# Edits to a Nanobody Against an Aliarcobacter Receiver Domain

The target is the cyclic-phosphate processing receiver domain-containing protein from Aliarcobacter, possibly one domain of it.

Target sequence: MKNKLYLDDVRKLPDDSYFLVRSYEEAVNHVKENGIPSFISFDHDLGLDENNQLAKTGFDFAKWLVEMDIDNIFLFPKNFSFYVHSSNSVGKENIHSYLTNYLKFKNTK

The binder is a nanobody, numbered sequentially along the chain shown rather than by an antibody scheme.

Starting nanobody: QVQLVESGGGLVQAGGSLRLSCAASGSISSDDIYGWYRQAPGKQRELVAAISSSGNAKYADSVKGRFTLSRDNAKNTVYLQMNSLKPEDTAVYYCNVLYRGQYWGQGTQVTVSS

Predicted complex (target, then binder):
Amino acid sequence: MKNKLYLDDVRKLPDDSYFLVRSYEEAVNHVKENGIPSFISFDHDLGLDENNQLAKTGFDFAKWLVEMDIDNIFLFPKNFSFYVHSSNSVGKENIHSYLTNYLKFKNTK
Amino acid sequence: QVQLVESGGGLVQAGGSLRLSCAASGSISSDDIYGWYRQAPGKQRELVAAISSSGNAKYADSVKGRFTLSRDNAKNTVYLQMNSLKPEDTAVYYCNVLYRGQYWGQGTQVTVSS
């Protein structure tokens, strides 16, 4: 039941079933330690990094997950699903389209 | 900015083979993930094969074992070898960088006759 990940730099968890990560790097490290969760809720905008430059985004994390799956390093579980909770409408659509199209491709017989 | 040129399509009988090429330029690099999509008449464009920056490839089940995707990083070119072609493979084939889905070339027509 901790197989649900919530990626957001500022928001509180919606409930206790989620593991919270606050950055791209924390999300990547979580996957490296635990594999790809069965559910991920994405924000897009993750603020600034330590050098006061734009941090890698939720879209960057989605792209990383797809590369890991193509390389067979970390695979999306069969029951994988996701939600994009971002208020950034462009970022939300980019993440949603990217993952939806990839998962459709992966699951096409 | 992004330039994608597909080539190698044509008319072929079922059971035949074709090799498609995709030359990419501009802001696309050897570090990008490339995909081959196809669009049959009246259907939505669908991803059928993807190749990572490491050169590993993944395929839709409908083409697995028949299609082989490869890349030549020195030429910034990807290739789709299509063997054992079936009439249901008839489509316009497009290549693209996966995360740059708003830039499409003209595609290359593949027609497989029965």
């Amino acid at each position: 039941m901790k197989n649900k990940l919530y990626l957001d730099d500022v928001r509180k968890l919606p409930d206790d079933s989620y593991f919270l990560v606050r950055s791209y790097e924390e999300a990547v490290n979580h996957v490296k330690e635990n594999g790809i969760p069965s559910f991920i809720s994405f924000d897009h905008d993750l603020g600034l990094d330590e050098n006061n430059q734009l941090a890698k985004t939720g879209f960057d994390f989605a792209k990383w997950l797809v590369e890991m799956d193509i390389d067979n390093i970390f695979l999306f579980p069969k029951n994988f699903s996701f939600y994009v909770h971002s208020s950034n409408s462009v970022g939300k659509e980019n993440i949603h389209s990217y993952l939806t199209n990839y998962l459709k491709f992966k699951n096409t017989k | 900015q992004v330039q994608l040129v597909e080539s190698g399509g044509g008319l072929v009988q079922a059971g035949g083979s074709l090799r498609l090429s995709c030359a990419a330029s501009g802001s696309i690099s050897s570090d990008d993930i490339y995909g081959w999509y196809r669009q049959a008449p009246g259907k939505q464009r669908e991803l059928v094969a993807a190749i990572s920056s490491s050169g590993n490839a993944k395929y839709a089940d409908s083409v697995k074992g028949r299609f082989t995707l490869s890349r030549d990083n020195a030429k910034n070119t990807v290739y789709l070898q299509m063997n054992s072609l079936k009439p249901e493979d008839t489509a316009v084939y497009y290549c693209n960088v996966l995360y740059r889905g708003q830039y499409w070339g003209q595609g290359t027509q593949v027609t497989v006759s029965s």

Every structure and outcome below was computed with a structure prediction model, and none has been checked by experiment.

1. The first mutant carried p.Ser53Asp + p.Leu98Phe. In the starting design, the first working design, Ser53 in the second binding loop (CDR2) hydrogen-bonded to the target's Glu67, while Leu98 in the third loop (CDR3) rested against the target's Tyr98. Together the edits were predicted to be neutral, so the working design stayed as it was. The binder shifted on the target. Asp53 formed a salt bridge with Lys63 and a backbone hydrogen bond to Glu67, but its negative charge also sat close to that of Glu67. Phe98 moved over to Phe59, and the binder's Ile33 lost its contacts with Glu67 and Ile70. Gains and losses may have cancelled, though the pair cannot show what either edit did alone.

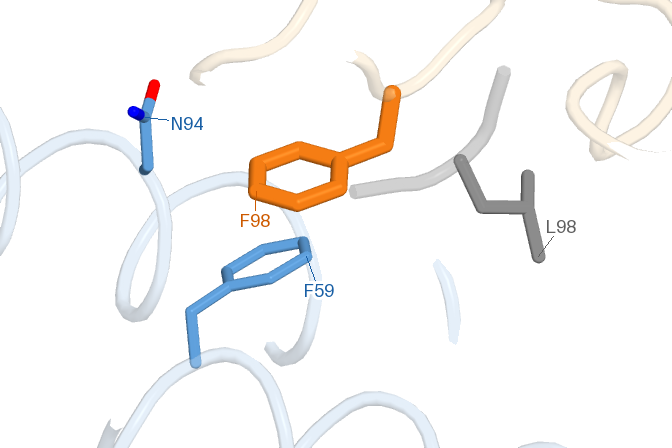
Close-up of p.Leu98Phe, with the old binder laid onto the new pose: old side chain gray, new one orange, and target residues Phe59 and Asn94 blue. These views use one predicted model apiece and draw its polar contacts as dashes; the text counts only contacts that most of the models share.

2. The next mutant tested p.Tyr99Lys, also in CDR3. Tyr99 had been lying against the target's Tyr98, one aromatic ring beside another. This edit was predicted to diminish binding, and it was not kept. Lys99 left Tyr98 and reached Phe59 and Lys63 instead. That put two positive charges near each other, and their repulsion is a likely reason for the loss.

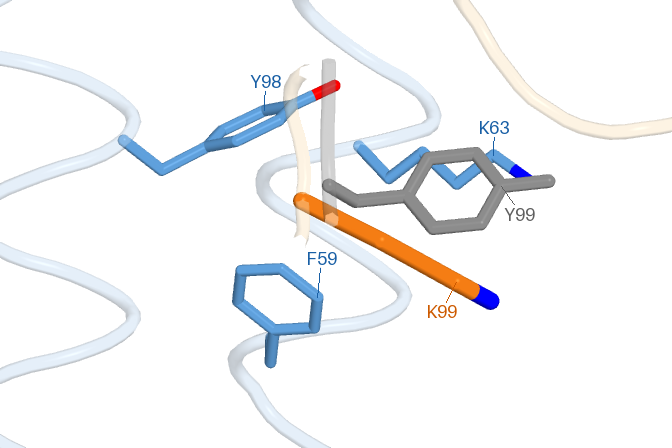
Close-up of p.Tyr99Lys with the target's Phe59, Lys63 and Tyr98.

3. Attention then moved to CDR2 with p.Ser54Arg. Ser54 was a short polar residue lying near the target's Glu67 and Asp71 without making much of either. The mutant came out ahead in the prediction and became the working design. Arg54 formed a salt bridge with Asp71. A long, positively charged side chain probably suits this acidic part of the target better than a short, uncharged one.

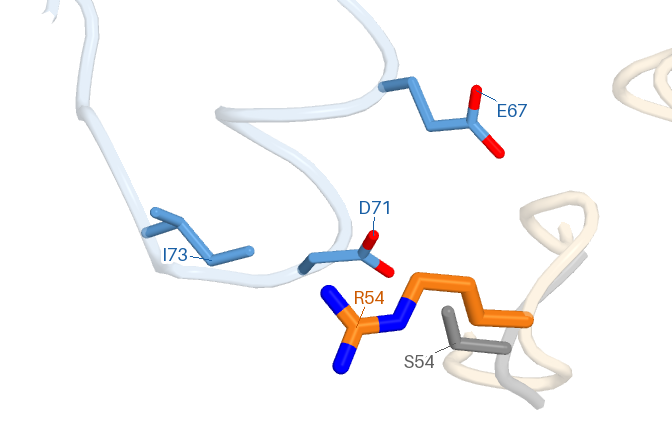
Close-up of p.Ser54Arg with the target's Glu67, Asp71 and Ile73.

4. With Arg54 in place, the following mutant added p.Ala50Lys. Ala50 sits at the start of CDR2, where its small side chain made only slight contact with the target's Ile70 and Phe105. The edit was predicted to be strongly deleterious, and the working design was left unchanged. Lys50 lay against Ile70 and Tyr102. Some new contacts appeared elsewhere, including a hydrogen bond from Gln102 to the target's Ser97, but Ile33 lost Ile70, Asn56 lost its packing against Asp71, and Lys58 lost its hydrogen bond to Asn72. A long charged side chain was probably a poor match for a spot lined by greasy and aromatic residues.

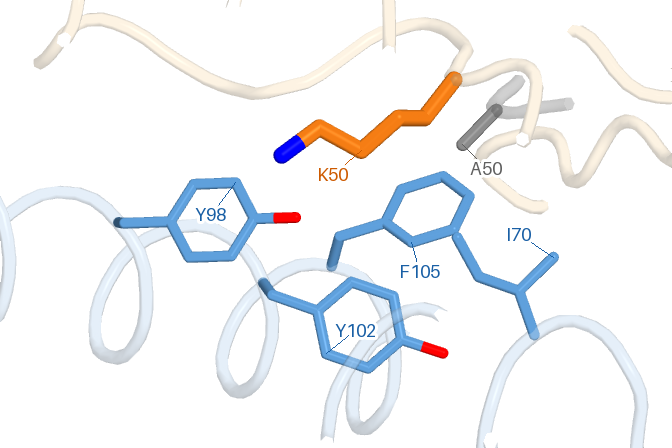
Close-up of p.Ala50Lys with the target's Ile70, Tyr98, Tyr102 and Phe105.

5. The first binding loop (CDR1) came next, with p.Ile33Arg. Ile33 pressed its greasy side chain against the target's Glu67 and Ile70. The mutant was predicted to bind far more weakly, so Ile33 was retained. The model did not settle on a reliable arrangement of the two proteins, which leaves no new contacts to interpret. One plausible reason is that arginine gave up a compact, water-avoiding side chain for a longer, charged one; being near the acidic Glu67 did not make up for it.

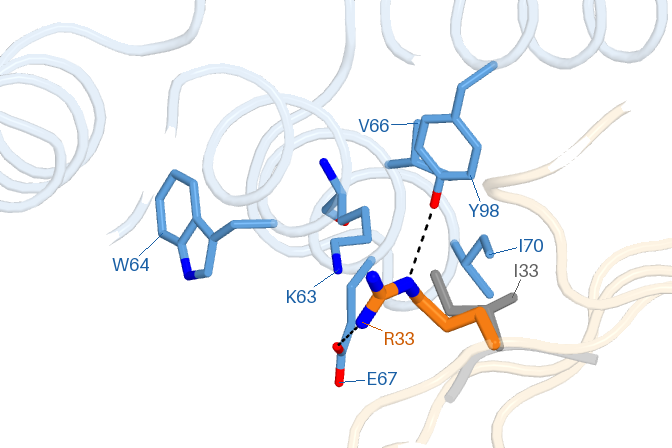
Close-up of p.Ile33Arg with the target's Lys63, Trp64, Val66, Glu67, Ile70 and Tyr98.

6. Two CDR2 positions changed together in p.Arg54Lys + p.Ala57Tyr. Arg54 held its salt bridge with the target's Asp71, and Ala57 only grazed Ile70. The pair was expected to hurt binding, and neither edit was carried forward. Lys54 stayed against Asp71, but the salt bridge was no longer seen, and Tyr57 still made only slight contact with Ile70. The binder also shifted: Ile33 lost Ile70, Lys58 lost its hydrogen bond to the backbone of Asp69, and Tyr99 lost Tyr98. The weaker charge pairing at position 54 may have contributed, but the larger Tyr57 may have too, and this mutant cannot separate them.

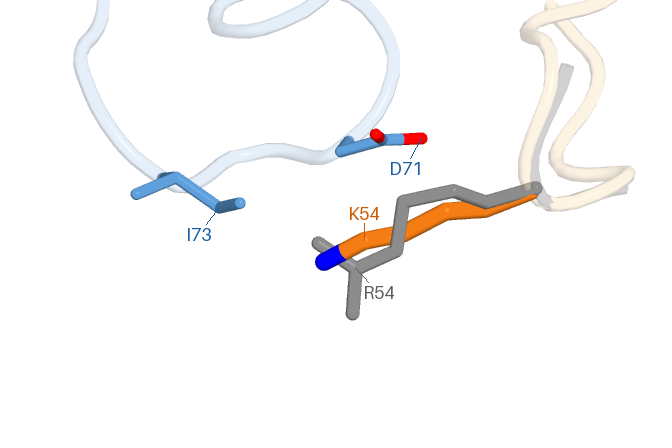
Close-up of p.Arg54Lys with the target's Asp71 and Ile73.

7. Another CDR2 residue was tested with p.Ser52Val. Ser52 nestled against the target's Glu67 and Ile70 and hydrogen-bonded to Asp71. Here the edit came out far behind in the prediction, and serine remained in the working design. The model found no dependable placement for the mutant, so the contacts cannot explain the result directly. Valine is bulkier than serine, and a crowded site may have had no room for it.

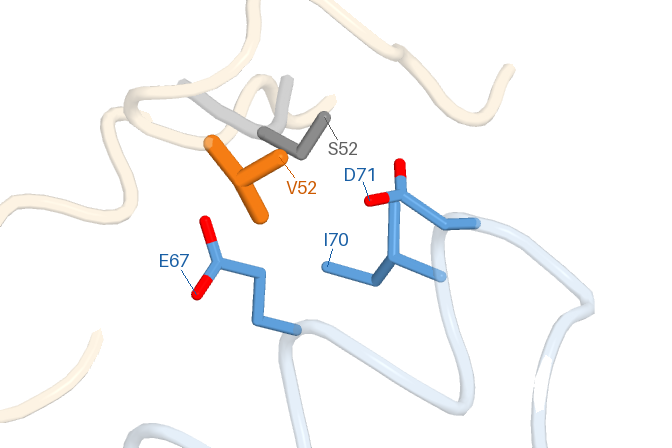
Close-up of p.Ser52Val with the target's Glu67, Ile70 and Asp71.

8. The next mutant paired p.Ile28Val + p.Leu98Met. Ile28, in CDR1, had no steady contact with the target, while Leu98 in CDR3 made light contact with Val66 and Tyr98. The pair was predicted to boost binding, and both edits joined the working design. Val28 still had no steady contact. Met98 lay against Phe59 and Tyr98, and its backbone hydrogen-bonded to Lys63. Nearby, Asp32 gained a salt bridge with Lys63, while Ile33 gained Lys63 but lost Ile70. Methionine's long, flexible, greasy side chain may suit the two aromatic residues, but the edits were never tested apart, so the credit stays with the pair.

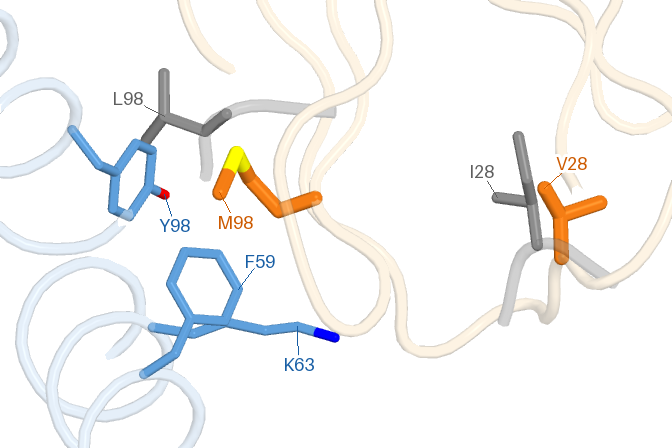
Close-up of p.Leu98Met and p.Ile28Val, with the old binder laid onto the new pose and the target's Phe59, Lys63 and Tyr98.

9. Position 33 was revisited with p.Ile33Tyr. In the working design, Ile33 now rested against the target's Lys63 and Glu67. The tyrosine mutant was predicted to be strongly deleterious, so isoleucine stayed. Tyr33 touched Glu67 and Ile70 and even gained a hydrogen bond to Asp71. Meanwhile Met98 lost Phe59, Ser52 lost Glu67 and Tyr37 lost Asn101. The larger side chain probably disturbed its neighbors at a cost that one new hydrogen bond did not repay.

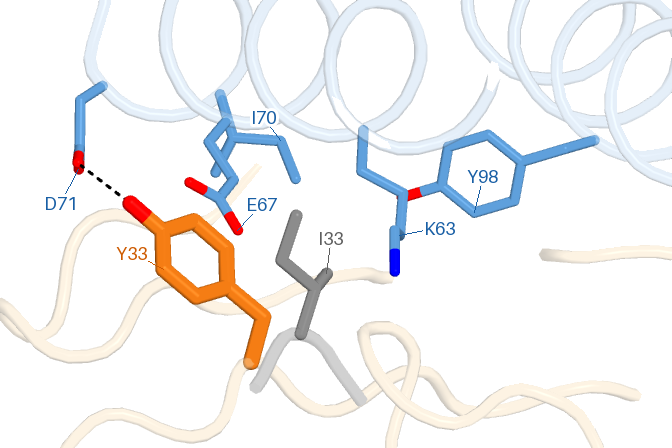
Close-up of p.Ile33Tyr with the target's Lys63, Glu67, Ile70, Asp71 and Tyr98.

10. One residue earlier in CDR1, p.Asp32Gln replaced a negative side chain with a neutral one of similar polarity. Asp32 had formed a salt bridge with the target's Lys63. Little changed: the edit was predicted to be neutral, and it was not adopted. Gln32 kept hold of Lys63 through a hydrogen bond, although the backbone hydrogen bond from Met98 to Lys63 disappeared. The result suggests that a full negative charge at position 32 added little.

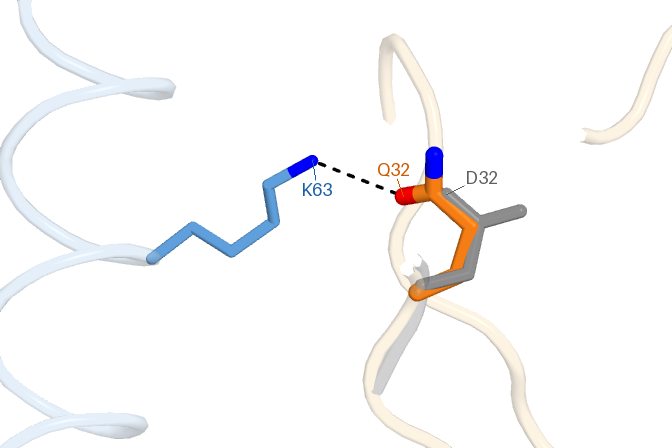
Close-up of p.Asp32Gln with the target's Lys63.

11. A more drastic change at the same place was p.Asp32Gly, which removed the side chain and with it the salt bridge to the target's Lys63. This mutant was predicted to bind more tightly, and glycine entered the working design. Gly32 made only slight contact with Lys63. Ile33 gained Val66 and Asn56 regained its packing against Asp71, while Arg54 lost its contact with Asp71 and Met98 lost its backbone hydrogen bond to Lys63. With gains and losses on both sides, the contacts do not fully explain the result. Perhaps the smaller residue let its neighbors settle better.

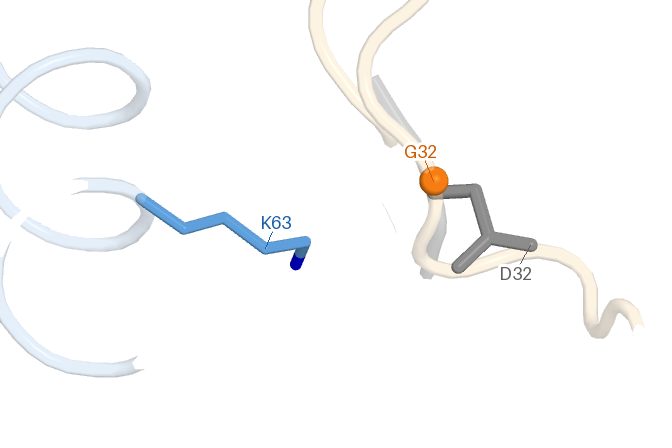
Close-up of p.Asp32Gly with the target's Lys63.

12. Near the end of CDR2, p.Tyr59Leu swapped an aromatic side chain for a smaller greasy one. Tyr59 had made only slight contact with the target's Phe105. The edit was predicted to be neutral, and tyrosine was kept. Leu59 touched Phe105 just as lightly, so there was little contact to gain or lose.

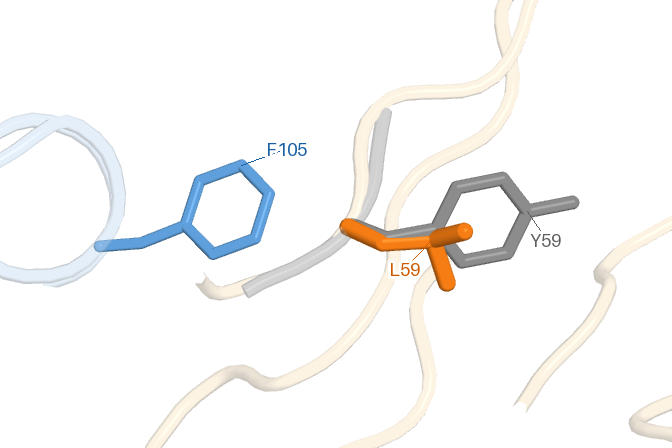
Close-up of p.Tyr59Leu with the target's Phe105.

13. Position 52 came up again with p.Ser52Pro. As before, Ser52 lay against the target's Glu67 and Ile70 and hydrogen-bonded to Asp71. Proline was expected to hurt binding badly, and the working design did not change. Once more the model gave no trustworthy placement, so there are no new contacts to read. Proline is both bulkier and stiffer than serine, and either property could have upset the loop.

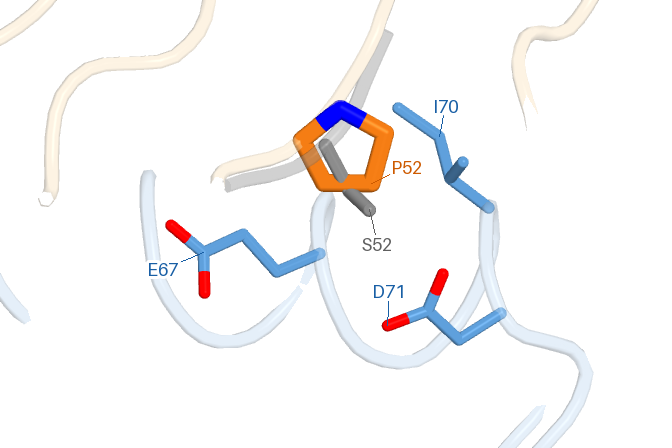
Close-up of p.Ser52Pro with the target's Glu67, Ile70 and Asp71.

14. At position 59, p.Tyr59Ile offered a branched greasy side chain in place of the tyrosine that brushed the target's Phe105. This mutant was predicted to bind about as well as the working design, which therefore kept Tyr59. Ile59 made slight contact with Phe105 and Lys109. Like leucine before it, isoleucine suggests that this edge of the interface is not demanding.

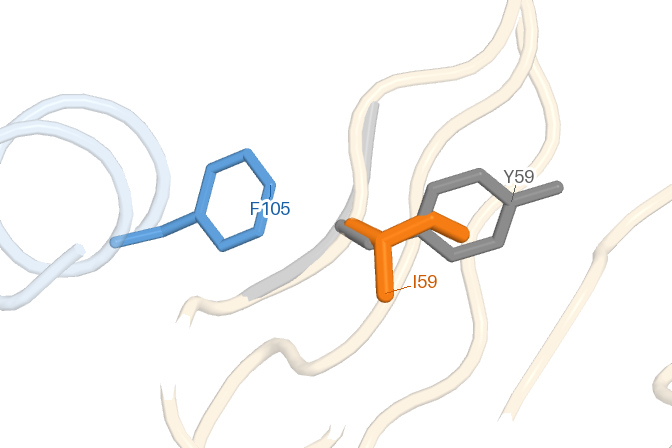
Close-up of p.Tyr59Ile with the target's Phe105.

15. The smallest possible replacement at position 52 was p.Ser52Gly. It removed the side chain that had touched the target's Glu67 and Ile70 and hydrogen-bonded to Asp71. The mutant was nevertheless predicted to be neutral, and serine stayed in place. Gly52 made only slight contact with Glu67 and Ile70, and Asn56 lost its packing against Asp71. Since glycine was tolerated where valine and proline were not, small size probably matters more here than the serine hydrogen bond.

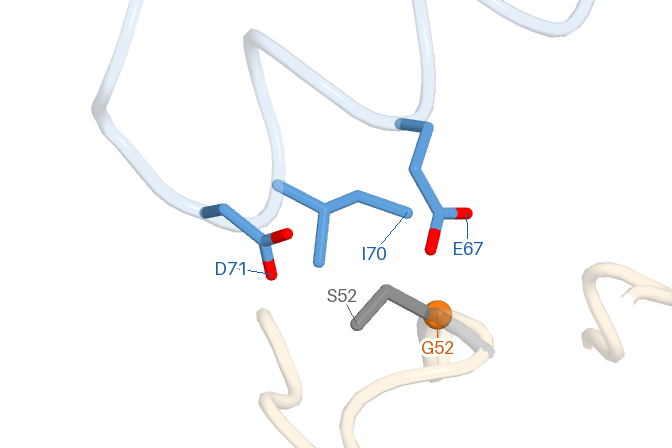
Close-up of p.Ser52Gly with the target's Glu67, Ile70 and Asp71.

16. In CDR3, p.Arg100Lys exchanged one positively charged side chain for another. Arg100 had only skimmed the target's Phe59. The edit was predicted to be neutral, and it was not taken up. Lys100 made the same slight contact, which fits a swap that kept the charge at a position doing little at the interface.

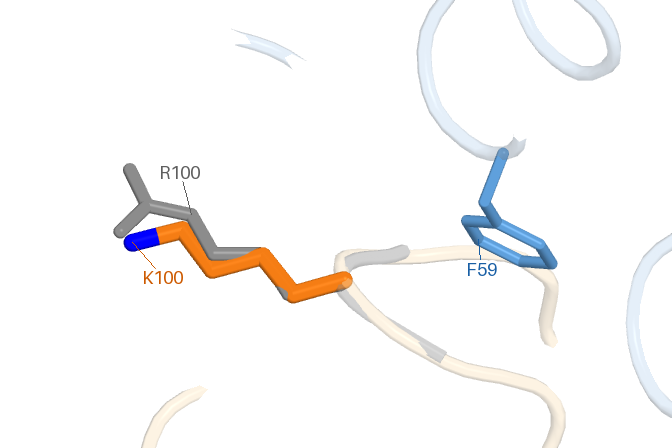
Close-up of p.Arg100Lys with the target's Phe59.

That was the last mutant. The overall best was the working design from the p.Asp32Gly step, which differs from the starting nanobody by p.Ile28Val + p.Asp32Gly + p.Ser54Arg + p.Leu98Met. It was predicted to bind far more tightly than the start.

Final nanobody: QVQLVESGGGLVQAGGSLRLSCAASGSVSSDGIYGWYRQAPGKQRELVAAISSRGNAKYADSVKGRFTLSRDNAKNTVYLQMNSLKPEDTAVYYCNVMYRGQYWGQGTQVTVSS

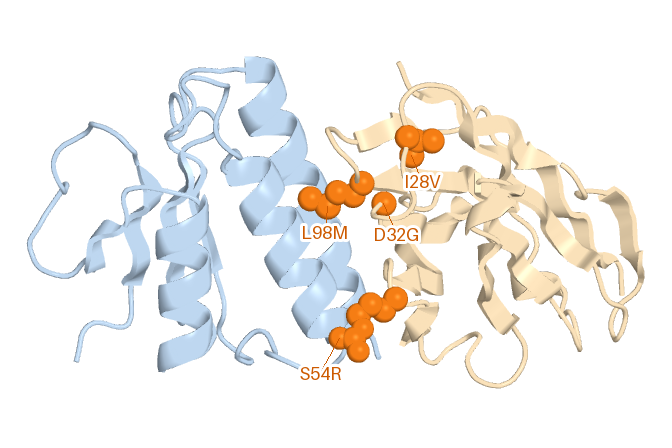
The whole final complex, with the target pale blue, the binder pale orange, and the side chains that differ from the start shown as orange spheres.

## What this target wants from a binder

The predictions favor a binder that offers compact, greasy side chains to the middle of the site and polar or positive ones to its acidic residues.

Position 33 was the most consistent case. Isoleucine rests against the target's Lys63, Val66 and Glu67 in the final model, and both arginine and tyrosine were strongly unfavorable. Position 98 favors a flexible greasy residue: methionine reaches Phe59, Ala62, Lys63 and Tyr98, although its benefit was only seen alongside p.Ile28Val. Position 50 favors something small, since lysine was a poor fit beside Ile70 and Tyr102. Position 52 also favors a small residue, with serine or glycine accepted and valine or proline strongly unfavorable.

The acidic stretch of Glu67, Asp69 and Asp71 calls for hydrogen bonds and positive charge. In the final model, Ser53 bonds to Glu67, Asn56 to Asp71, and Lys58 pairs with Asp69 while also bonding to Asn72. Lys58 and Asn56 were never varied, so their importance is inferred from contacts alone. Arginine at 54 helped when tested by itself, but its contact with Asp71 is missing from the final model, so its continuing role is uncertain.

Positive charge is less welcome near Lys63, as lysine at 99 suggested. Nor does Lys63 need a negative partner at 32, where glycine was preferred over aspartate. Positions 59 and 100 tolerated the changes tried, which leaves them free for other design needs.